Researcher: The target is a polymerase beta nucleotidyltransferase domain-containing protein from Dermatophilus congolensis, possibly one domain of it. The binder is a nanobody of 117 residues, numbered straight along the chain.

Target sequence: MATVTQTMHQLQNPQLTSTLRDLCVEHEIALLMLHGTCVTSTTDAPRLDLAYLPAHSNIDHLRVVTAFLAILPTERLDIIALNWDDPIAAHTAFENGRPLYENEPNLFTTLRHQAAIDYAHSHWLHDFTLPTRTPYWEA

Starting nanobody: DVQLVESGGGVVQPGGSLRLSCVASGYTVSNNFMGWYRQAPGKEREKVAHIAGEGGTAYADSAKGRFTISRDESKNTVYLQMNSLRPEDTAAYYCRASVPPDQREYWGQGTLVTVSS

Structure prediction before any mutation:
């Protein structure tokens, strides 16, 4: 098993990034990104944190995790599916995220901006009897 | 309203070719995962191929080497070129679109492909 730091260096390898792209296409993942301390730390991070946005809501998380574990050689891998019903978690993941795959150009930047907007709204839009906000990109 | 309309199905002999078309309205094909599924009588619906917004493609093992998915953004259309058709390719073929980030799925009505002598 490689260290988190060794794996972060391997993510500069075009063969690994091409394999990650192929997995994202295969599993219909619209965005794959690094987040958390593996992005922000200047020293060894305790784990490699990945987040992904599935293109549809009915994705098999176990299959996705298993696919990435098979090609990322680190013992301490954490993988989450982004959940837009939780604007704090979404904003936290995007704030220092680093995209590894985007289904279309600028998807990361667009969603990071939206996550910041949703987060700001949730701080003054609490204590509702209404359901969770619909994200603005929904028509 | 998002609508997907398939066409191009028909009856062909084994070894023949067909091109299926899926014309989308109410959204842009270049920004989404789009794909083709099929369902033969008595079987579960299965994926045949899909194309990512950035152009990457994936195929079921049964389709590799014989089928090609492609997109024409100017016509808002996704194609499935089917070559070397076999009787086991007989099915209703359905177009599907997934619209990130809202993760909604849209399906067409289907077009029938029959491969027989």
């Amino acid at each position: 098993m490689a260290t988190v730091t060794q794996t972060m260096h391997q993510l500069q390898n075009p063969q690994l990034t091409s394999t990650l792209r192929d997995l994202c296409v295969e599993h219909e993942i619209a965005l794959l990104m690094l987040h958390g301390t593996c992005v922000t730390s200047t020293t060894d991070a305790p784990r490699l944190d990945l987040a992904y946005l599935p293109a549809h809501s009915n994705i098999d998380h176990l299959r996705v995790v298993t696919a990435f574990l098979a090609i990322l050689p680190t013992e301490r891998l954490d993988i989450i599916a982004l959940n837009w019903d939780d604007p704090i978690a979404a904003h936290t993941a995007f704030e220092n995220g680093r995209p590894l795959y985007e289904n279309e150009p600028n998807l990361f930047t667009t969603l990071r901006h939206q996550a910041a907007i949703d987060y700001a709204h949730s701080h003054w839009l609490h204590d509702f009897t209404l359901p969770t906000r619909t994200p603005y990109w929904e028509a | 309203d998002v609508q997907l309309v398939e066409s191009g199905g028909g009856v062909v002999q084994p070894g023949g070719s067909l091109r299926l078309s899926c014309v989308a309205s109410g959204y842009t094909v270049s920004n989404n995962f789009m794909g083709w599924y099929r369902q033969a009588p008595g079987k579960e619906r299965e994926k045949v191929a899909h194309i990512a917004g950035e152009g990457g493609t994936a195929y079921a093992d049964s389709a590799k080497g014989r089928f090609t998915i492609s997109r024409d953004e100017s016509k808002n259309t996704v194609y499935l070129q089917m070559n070397s058709l076999r009787p086991e390719d007989t099915a209703a073929y359905y177009c599907r679109a997934s619209v990130p980030p809202d993760q909604r799925e849209y399906w067409g009505q289907g077009t029938l492909v029959t491969v027989s002598s």

How does the starting design sit?

Modeller: All three CDRs take part. In CDR1, F33 nestles among the target's E28, I29, A30, A55 and N103, while N31 rests on E104. In CDR2, E54 forms a salt bridge with target R21 and hydrogen-bonds to target Y101, and H50 reaches the backbone of V25. In CDR3, R96 pairs with target E28, P101 lies on L111, and Q103 hydrogen-bonds to the backbone of P54. Everything here, structures and outcomes alike, is computed; no effect has been checked by experiment.

Researcher: The first variant has two CDR3 substitutions, S to W at position 98 and E to Y at position 105. What do the old residues do?

Modeller: S98 touches the target's A55, and E105 touches H56. The variant is a much poorer predicted binder, so the parent stays. The model finds no reliable pose, leaving no new contacts to read. Two large aromatic rings replacing smaller side chains may simply be too bulky here, but the pair can't be separated.

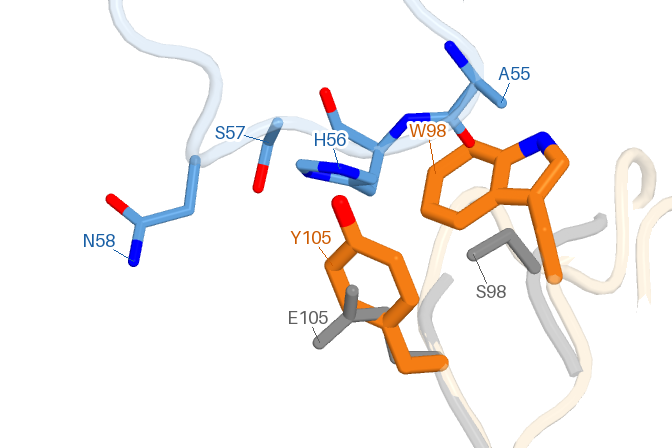
S98W and E105Y laid onto the parent's pose near target A55, H56, S57 and N58, with old side chains gray, new ones orange and target residues blue. These views use one predicted model apiece and draw its polar contacts as dashes; the text counts only contacts that most of the models share.

Researcher: Next, F to M at position 33, G to Y at position 56 and Q to T at position 103, one in each CDR.

Modeller: F33 has the broad contact described above, G56 only grazes target R21 and V25, and Q103 holds the P54 backbone and lies against A55, H56 and S57. By the model, this variant is far less likely to bind. Its pose is unreliable too. Losing the aromatic ring and shortening Q103 are both plausible causes, with no way to choose between them.

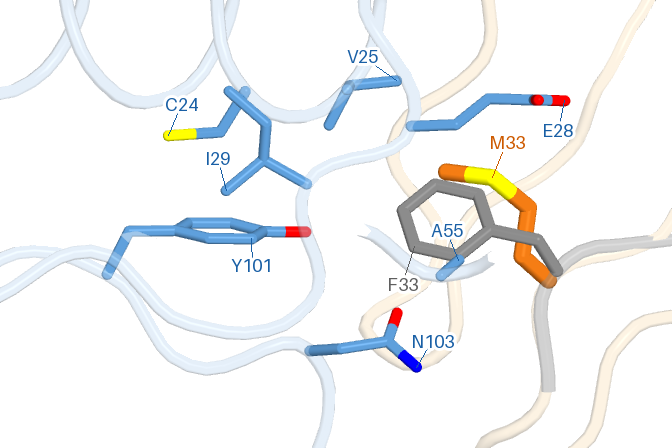
F33M laid onto the parent's pose, with target C24, V25, E28, I29, A55, Y101 and N103.

Researcher: Now a single substitution in CDR3, P to L at position 101, where P101 rests on the target's L111.

Modeller: Predicted affinity increases, and L101 enters the parent. The leucine gives up the L111 contact, but its backbone now hydrogen-bonds to target W84. Nearby, S98 gains a hydrogen bond to E28. Proline's backbone is more limited in hydrogen bonding than leucine's, which may be why the swap suits this spot.

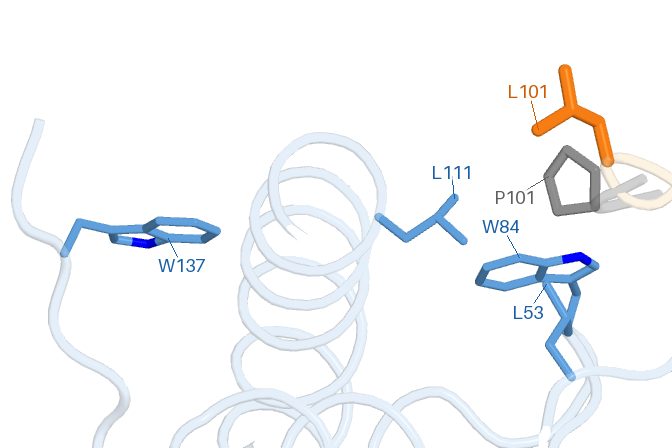
P101L beside target L53, W84, L111 and W137.

Researcher: On that parent, take F to L at position 33, R to D at position 96 and P to D at position 100.

Modeller: F33 now also reaches target V25, R96 forms the salt bridge with E28, and P100 packs against A30 and A55 while its backbone bonds to W84. The combination is expected to hurt badly, and the parent is unchanged. No dependable pose emerges. The likeliest reason is charge: D96 would put a negative group where R96 faced the negative E28, though the other two changes may contribute.

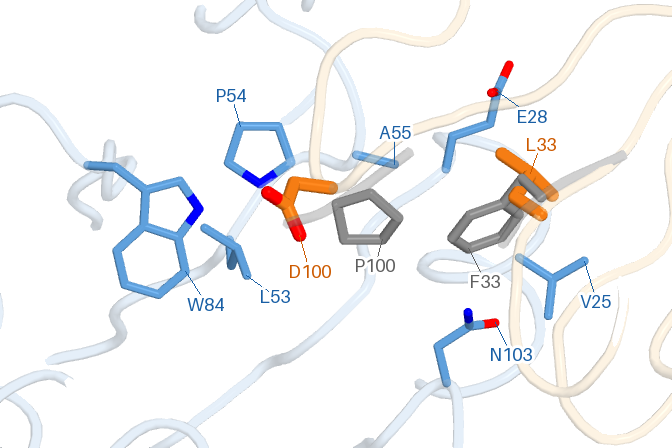
F33L and P100D laid onto the parent's pose, with target V25, E28, L53, P54, A55, W84 and N103.

Researcher: What about G to F at position 53 alone? That glycine is in CDR2.

Modeller: G53 makes a backbone hydrogen bond to target N103. With phenylalanine there, the variant is a far poorer predicted binder, and the parent carries on without it. The model can't place it with confidence. A large ring where there was no side chain may crowd this parent.

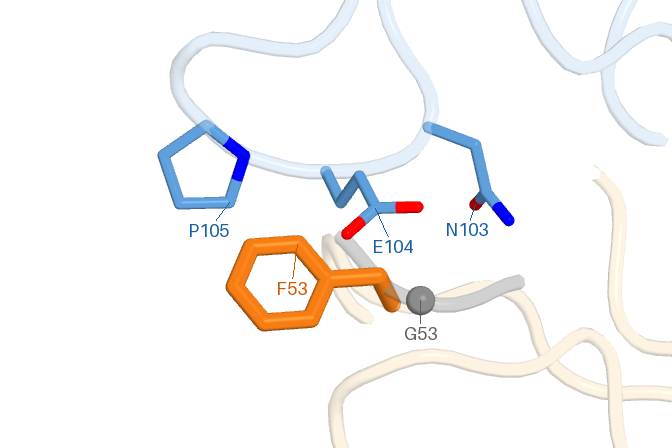
G53F near target N103, E104 and P105.

Researcher: Then N to A at position 31 in CDR1, with Q to L at position 103 in CDR3.

Modeller: N31 has a backbone hydrogen bond to target N103 and lies on E104. Q103 hydrogen-bonds to the backbones of P54 and L82, and also touches H56, N83 and W84. Predicted affinity decreases clearly, so neither substitution is kept. A31 hardly meets the target, and L103 keeps contact with P54 and H56 but loses the side-chain hydrogen bonds. Leucine can't replace glutamine's polar group, which probably matters, though N31A may share the blame.

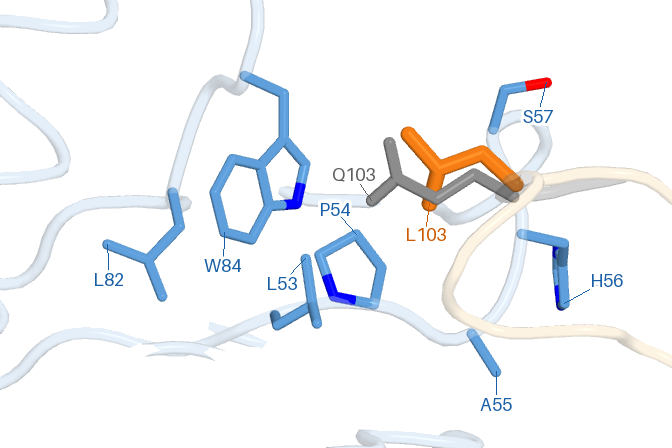
Q103L among target L53, P54, A55, H56, S57, L82 and W84.

Researcher: Consider F to Y at position 33, G to D at position 53 and V to M at position 99.

Modeller: F33 and G53 act as before, and V99 in CDR3 shares a backbone-to-backbone hydrogen bond with target A55. The model strongly disfavors this variant as a binder, and the parent stands. It offers no trustworthy pose. One candidate cause is D53, a negative charge placed close to target E104, but the trio hides which change matters.

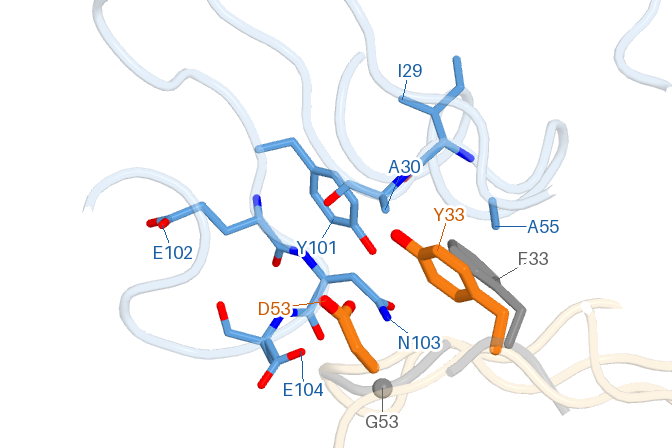
F33Y and G53D laid onto the parent's pose, with target I29, A30, A55, Y101, E102, N103 and E104.

Researcher: Here is G to F at position 53 again, now with A to S at position 58 and L to Y at position 101.

Modeller: G53 has its backbone bond to N103, A58 in CDR2 brushes V25 and E26, and L101 has its backbone bond to W84. This variant is a better predicted binder, and all three substitutions join the parent. F53 keeps the backbone bond and now packs on target N103 and E104. S58 changes little. Y101 keeps its bond to W84 and spreads over L107, L111 and W137. That added aromatic and nonpolar contact is a likely gain, but the contacts don't explain why F53 is tolerated here and not alone.

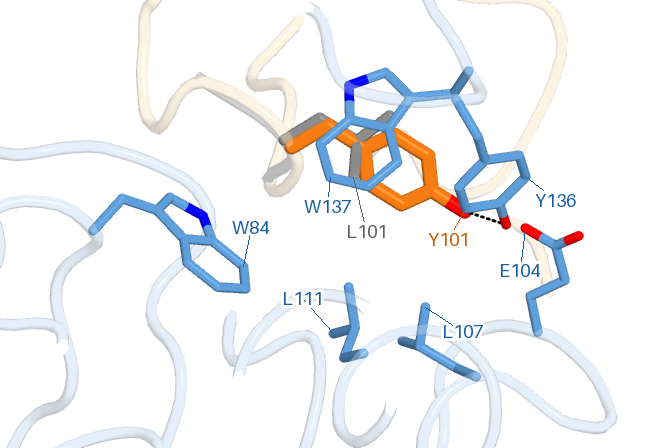
L101Y with target W84, E104, L107, L111, Y136 and W137.

Researcher: From the new parent, Y to L at position 27 and E to H at position 54.

Modeller: Y27, in CDR1, has no steady target contact. E54 has the salt bridge with target R21, a hydrogen bond to target Y101 and backbone bonds to N103. The variant is expected to hurt severely, so the parent holds. H54 still reaches target Y101 but loses the salt bridge and the N103 backbone bonds. Histidine lacks glutamate's full negative charge, a sensible reason for a weaker match to R21. L27 also has no steady contact, so its part is unclear.

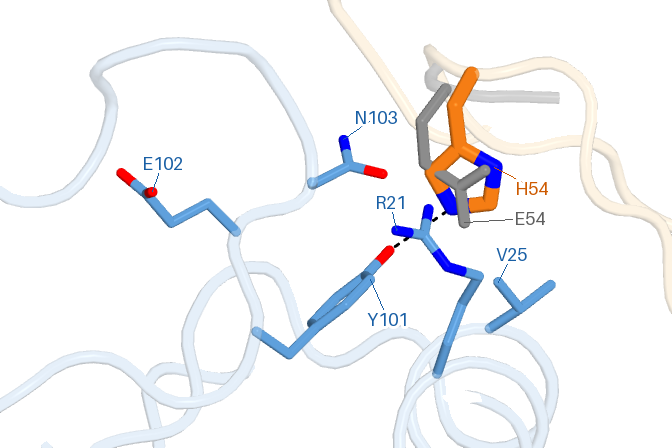
E54H facing target R21, V25, Y101, E102 and N103.

Researcher: Try F to I at position 33 with Y to F at position 101.

Modeller: F33 sits against V25, E28, I29, A30, A55 and N103, and the binder's Y101 lies on L107, L111 and W137. Predicted affinity falls sharply, and both old residues remain. Again the pose can't be trusted. Isoleucine has no aromatic ring to fill the place of F33, while F101 loses only a hydroxyl, so position 33 is the more natural suspect, though not a proven one.

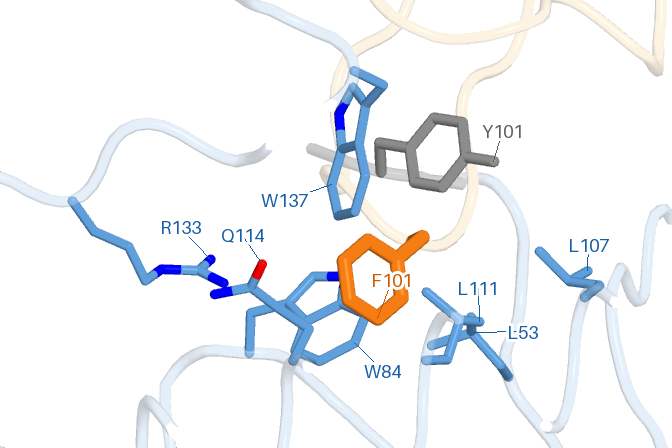
Y101F laid onto the parent's pose, with target L53, W84, L107, L111, Q114, R133 and W137.

Researcher: Next come N to D at position 31, T to S at position 57 and Q to F at position 103.

Modeller: N31 hydrogen-bonds to N103 and, through its backbone, to E104. T57 in CDR2 just grazes V25. Q103 bonds to the backbones of P54, L82 and W84. By the model, the variant is much less likely to bind, and nothing is carried forward. D31 now sits close to E104, S57 is no different from T57, and F103 packs on P54, H56 and S57 without the side-chain hydrogen bonds. Like charges at D31 and E104 should repel, and the lost polar contacts at 103 may add to the harm.

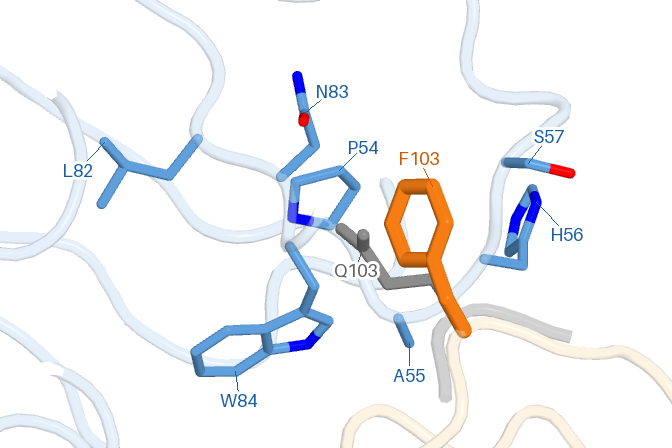
Q103F among target P54, A55, H56, S57, L82, N83 and W84.

Researcher: Now F to T at position 33, E to W at position 54 and Y to V at position 101.

Modeller: These replace the broad F33 contact, the E54 salt bridge with R21, and the Y101 packing on L107, L111 and W137. The result is a drastically poorer predicted binder, and the parent is kept. There is no credible pose to describe. Tryptophan can't supply the negative charge that pairs with R21, one likely loss among three.

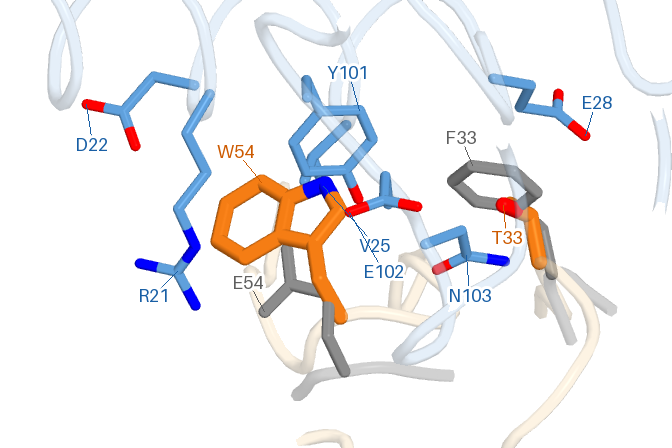
F33T and E54W laid onto the parent's pose, with target R21, D22, V25, E28, Y101, E102 and N103.

Researcher: Take N to I at position 31 on its own.

Modeller: N31 has its hydrogen bonds to N103 and E104 and also touches L107. The lone substitution is expected to hurt a great deal, so N31 stays. The model gives no firm pose. An oily side chain is a poor match for polar N103 and charged E104, which may be the trouble.

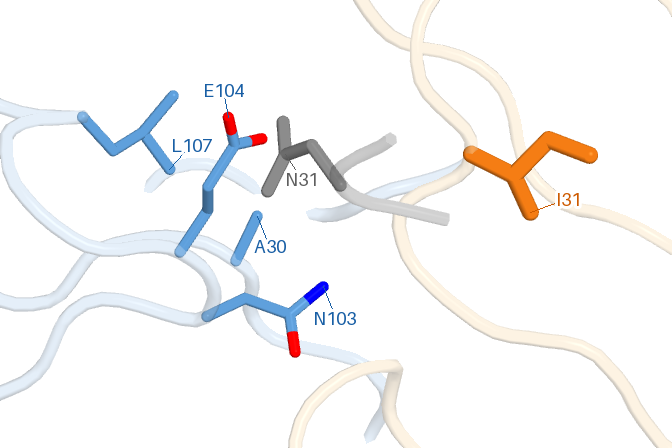
N31I laid onto the parent's pose, with target A30, N103, E104 and L107.

Researcher: And N to T at position 31, paired with P to V at position 100?

Modeller: N31 has those same contacts, and P100 packs on A30 and A55 with a backbone bond to W84. Predicted affinity increases, and both substitutions pass into the parent. T31 has no steady contact, but neighboring N32 now bonds to N103. V100 keeps its old contacts and adds L53 and L111. Extra nonpolar contact from valine is a reasonable explanation, although the pair was never split.

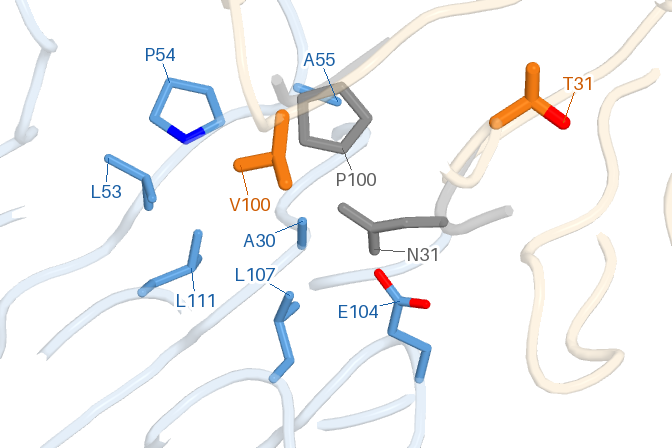
N31T and P100V with target A30, L53, P54, A55, E104, L107 and L111.

Researcher: With that parent, S to G at position 58 and R to S at position 96.

Modeller: S58 brushes V25 and E26, and R96 holds the salt bridge with E28. This is a far poorer predicted binder, and the parent remains. Neither G58 nor S96 has a steady contact. K47, in the framework, now pairs with E28, but that doesn't rescue the prediction. Serine carries no positive charge to answer E28, so the lost R96 pairing is the likelier cause.

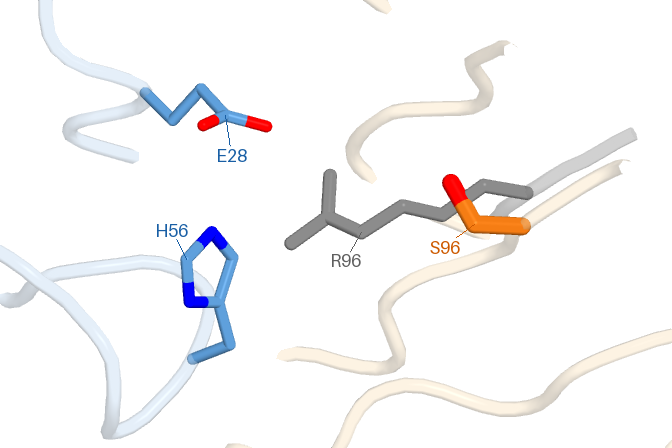
R96S near target E28 and H56.

Researcher: S to F at position 98, alone?

Modeller: S98 hydrogen-bonds to E28 and packs on A55 and H56. The variant is less likely to bind, by the model, and serine is retained. F98 still touches A55 and H56 but loses the E28 bond, and V99 loses its backbone pairing with A55. Phenylalanine is larger and can't make serine's hydrogen bond, which plausibly accounts for the drop.

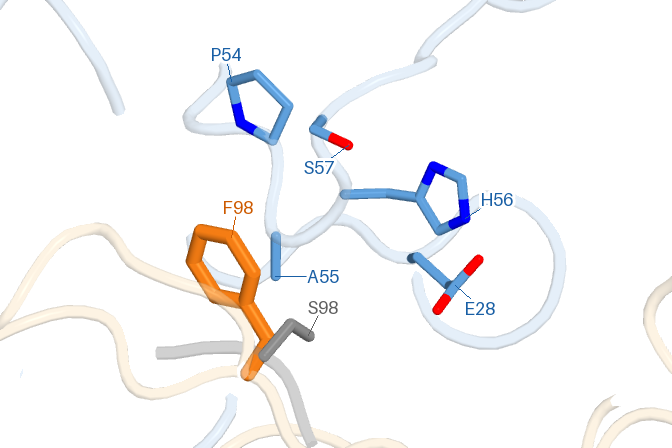
S98F with target E28, P54, A55, H56 and S57.

Researcher: Then F to M at position 33, Y to F at position 101 and E to Y at position 105.

Modeller: F33 packs on V25, E28, I29 and A55, the binder's Y101 on T110 and L111, and E105 hydrogen-bonds to N58. The three together are expected to hurt strongly, leaving the parent as it was. No pose is reliable enough to read. Methionine lacks the ring at 33, a possible cause, but the other changes can't be cleared.

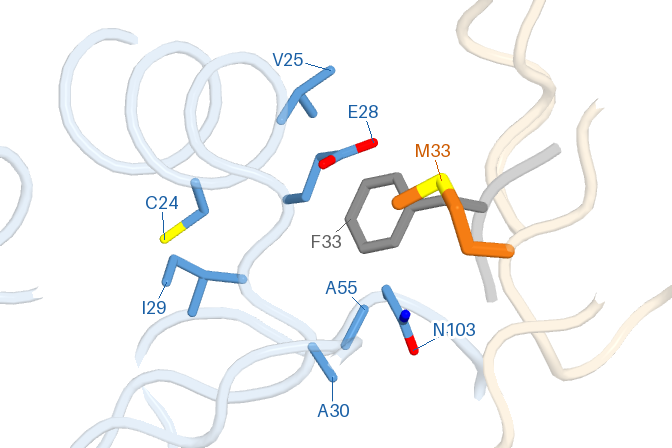
F33M with target C24, V25, E28, I29, A30, A55 and N103.

Researcher: F to G at position 53, Y to R at position 101 and D to Y at position 102?

Modeller: F53 packs on N103 and E104, Y101 on T110 and L111 with a backbone bond to W84, and D102 in CDR3 barely meets W84. It is a poorer predicted binder, by a clear margin, and the parent is unchanged. G53 regains a backbone bond to N103, but R101 and Y102 find no steady contact. A charged arginine is a poor stand-in for an aromatic ring beside L111, probably part of the loss.

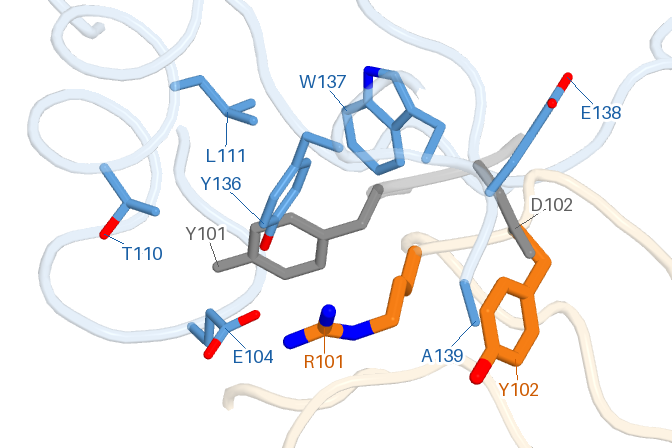
Y101R and D102Y near target E104, T110, L111, Y136, W137, E138 and A139.

Researcher: So which design comes out on top?

Modeller: The parent with T31, F53, S58, V100 and Y101. It is a far better predicted binder than the starting design, with a confident modelled interface.

Final nanobody: DVQLVESGGGVVQPGGSLRLSCVASGYTVSTNFMGWYRQAPGKEREKVAHIAFEGGTSYADSAKGRFTISRDESKNTVYLQMNSLRPEDTAAYYCRASVVYDQREYWGQGTLVTVSS

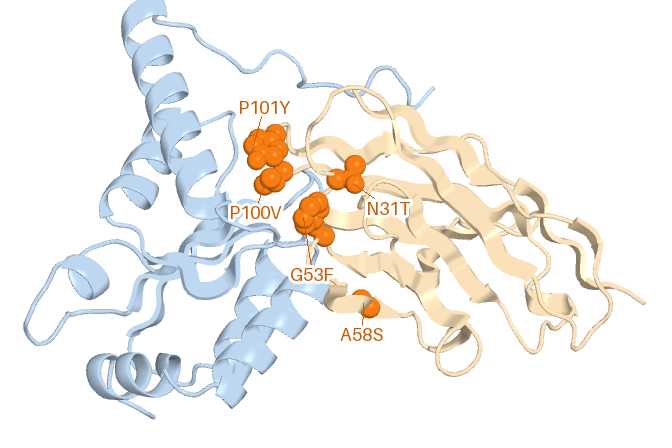
The whole final complex, target pale blue and binder pale orange, with the side chains that differ from the start as orange spheres.

Researcher: What does this target want from a binder?

Modeller: The predictions favor an aromatic F33 against V25, E28, I29 and A55. Every replacement tried there fares much worse, though always alongside other changes. They also favor matched charges: positive at 96 for target E28, negative at 54 for R21. Those lessons, too, come from combined substitutions.

In CDR3, position 98 should stay small and polar; phenylalanine alone is predicted to hurt. Q103 looks valuable for its side-chain bonds to the target's backbone, since threonine, leucine and phenylalanine all appear in poorer variants. Nonpolar V100 and aromatic Y101 suit the patch around L53 and L111, but neither was tested alone.

Researcher: And what should be avoided?

Modeller: Avoid oily or negative side chains at 31, beside N103 and E104: isoleucine alone is predicted to be very harmful, and aspartate fails in company. Threonine is accepted there alongside V100. Avoid bulk at 98, and be wary of tyrosine at 105, which appears only in failing combinations. Position 53 depends on context: phenylalanine is predicted to hurt alone in one parent, yet belongs to the best design. Retest a substitution when its surroundings change.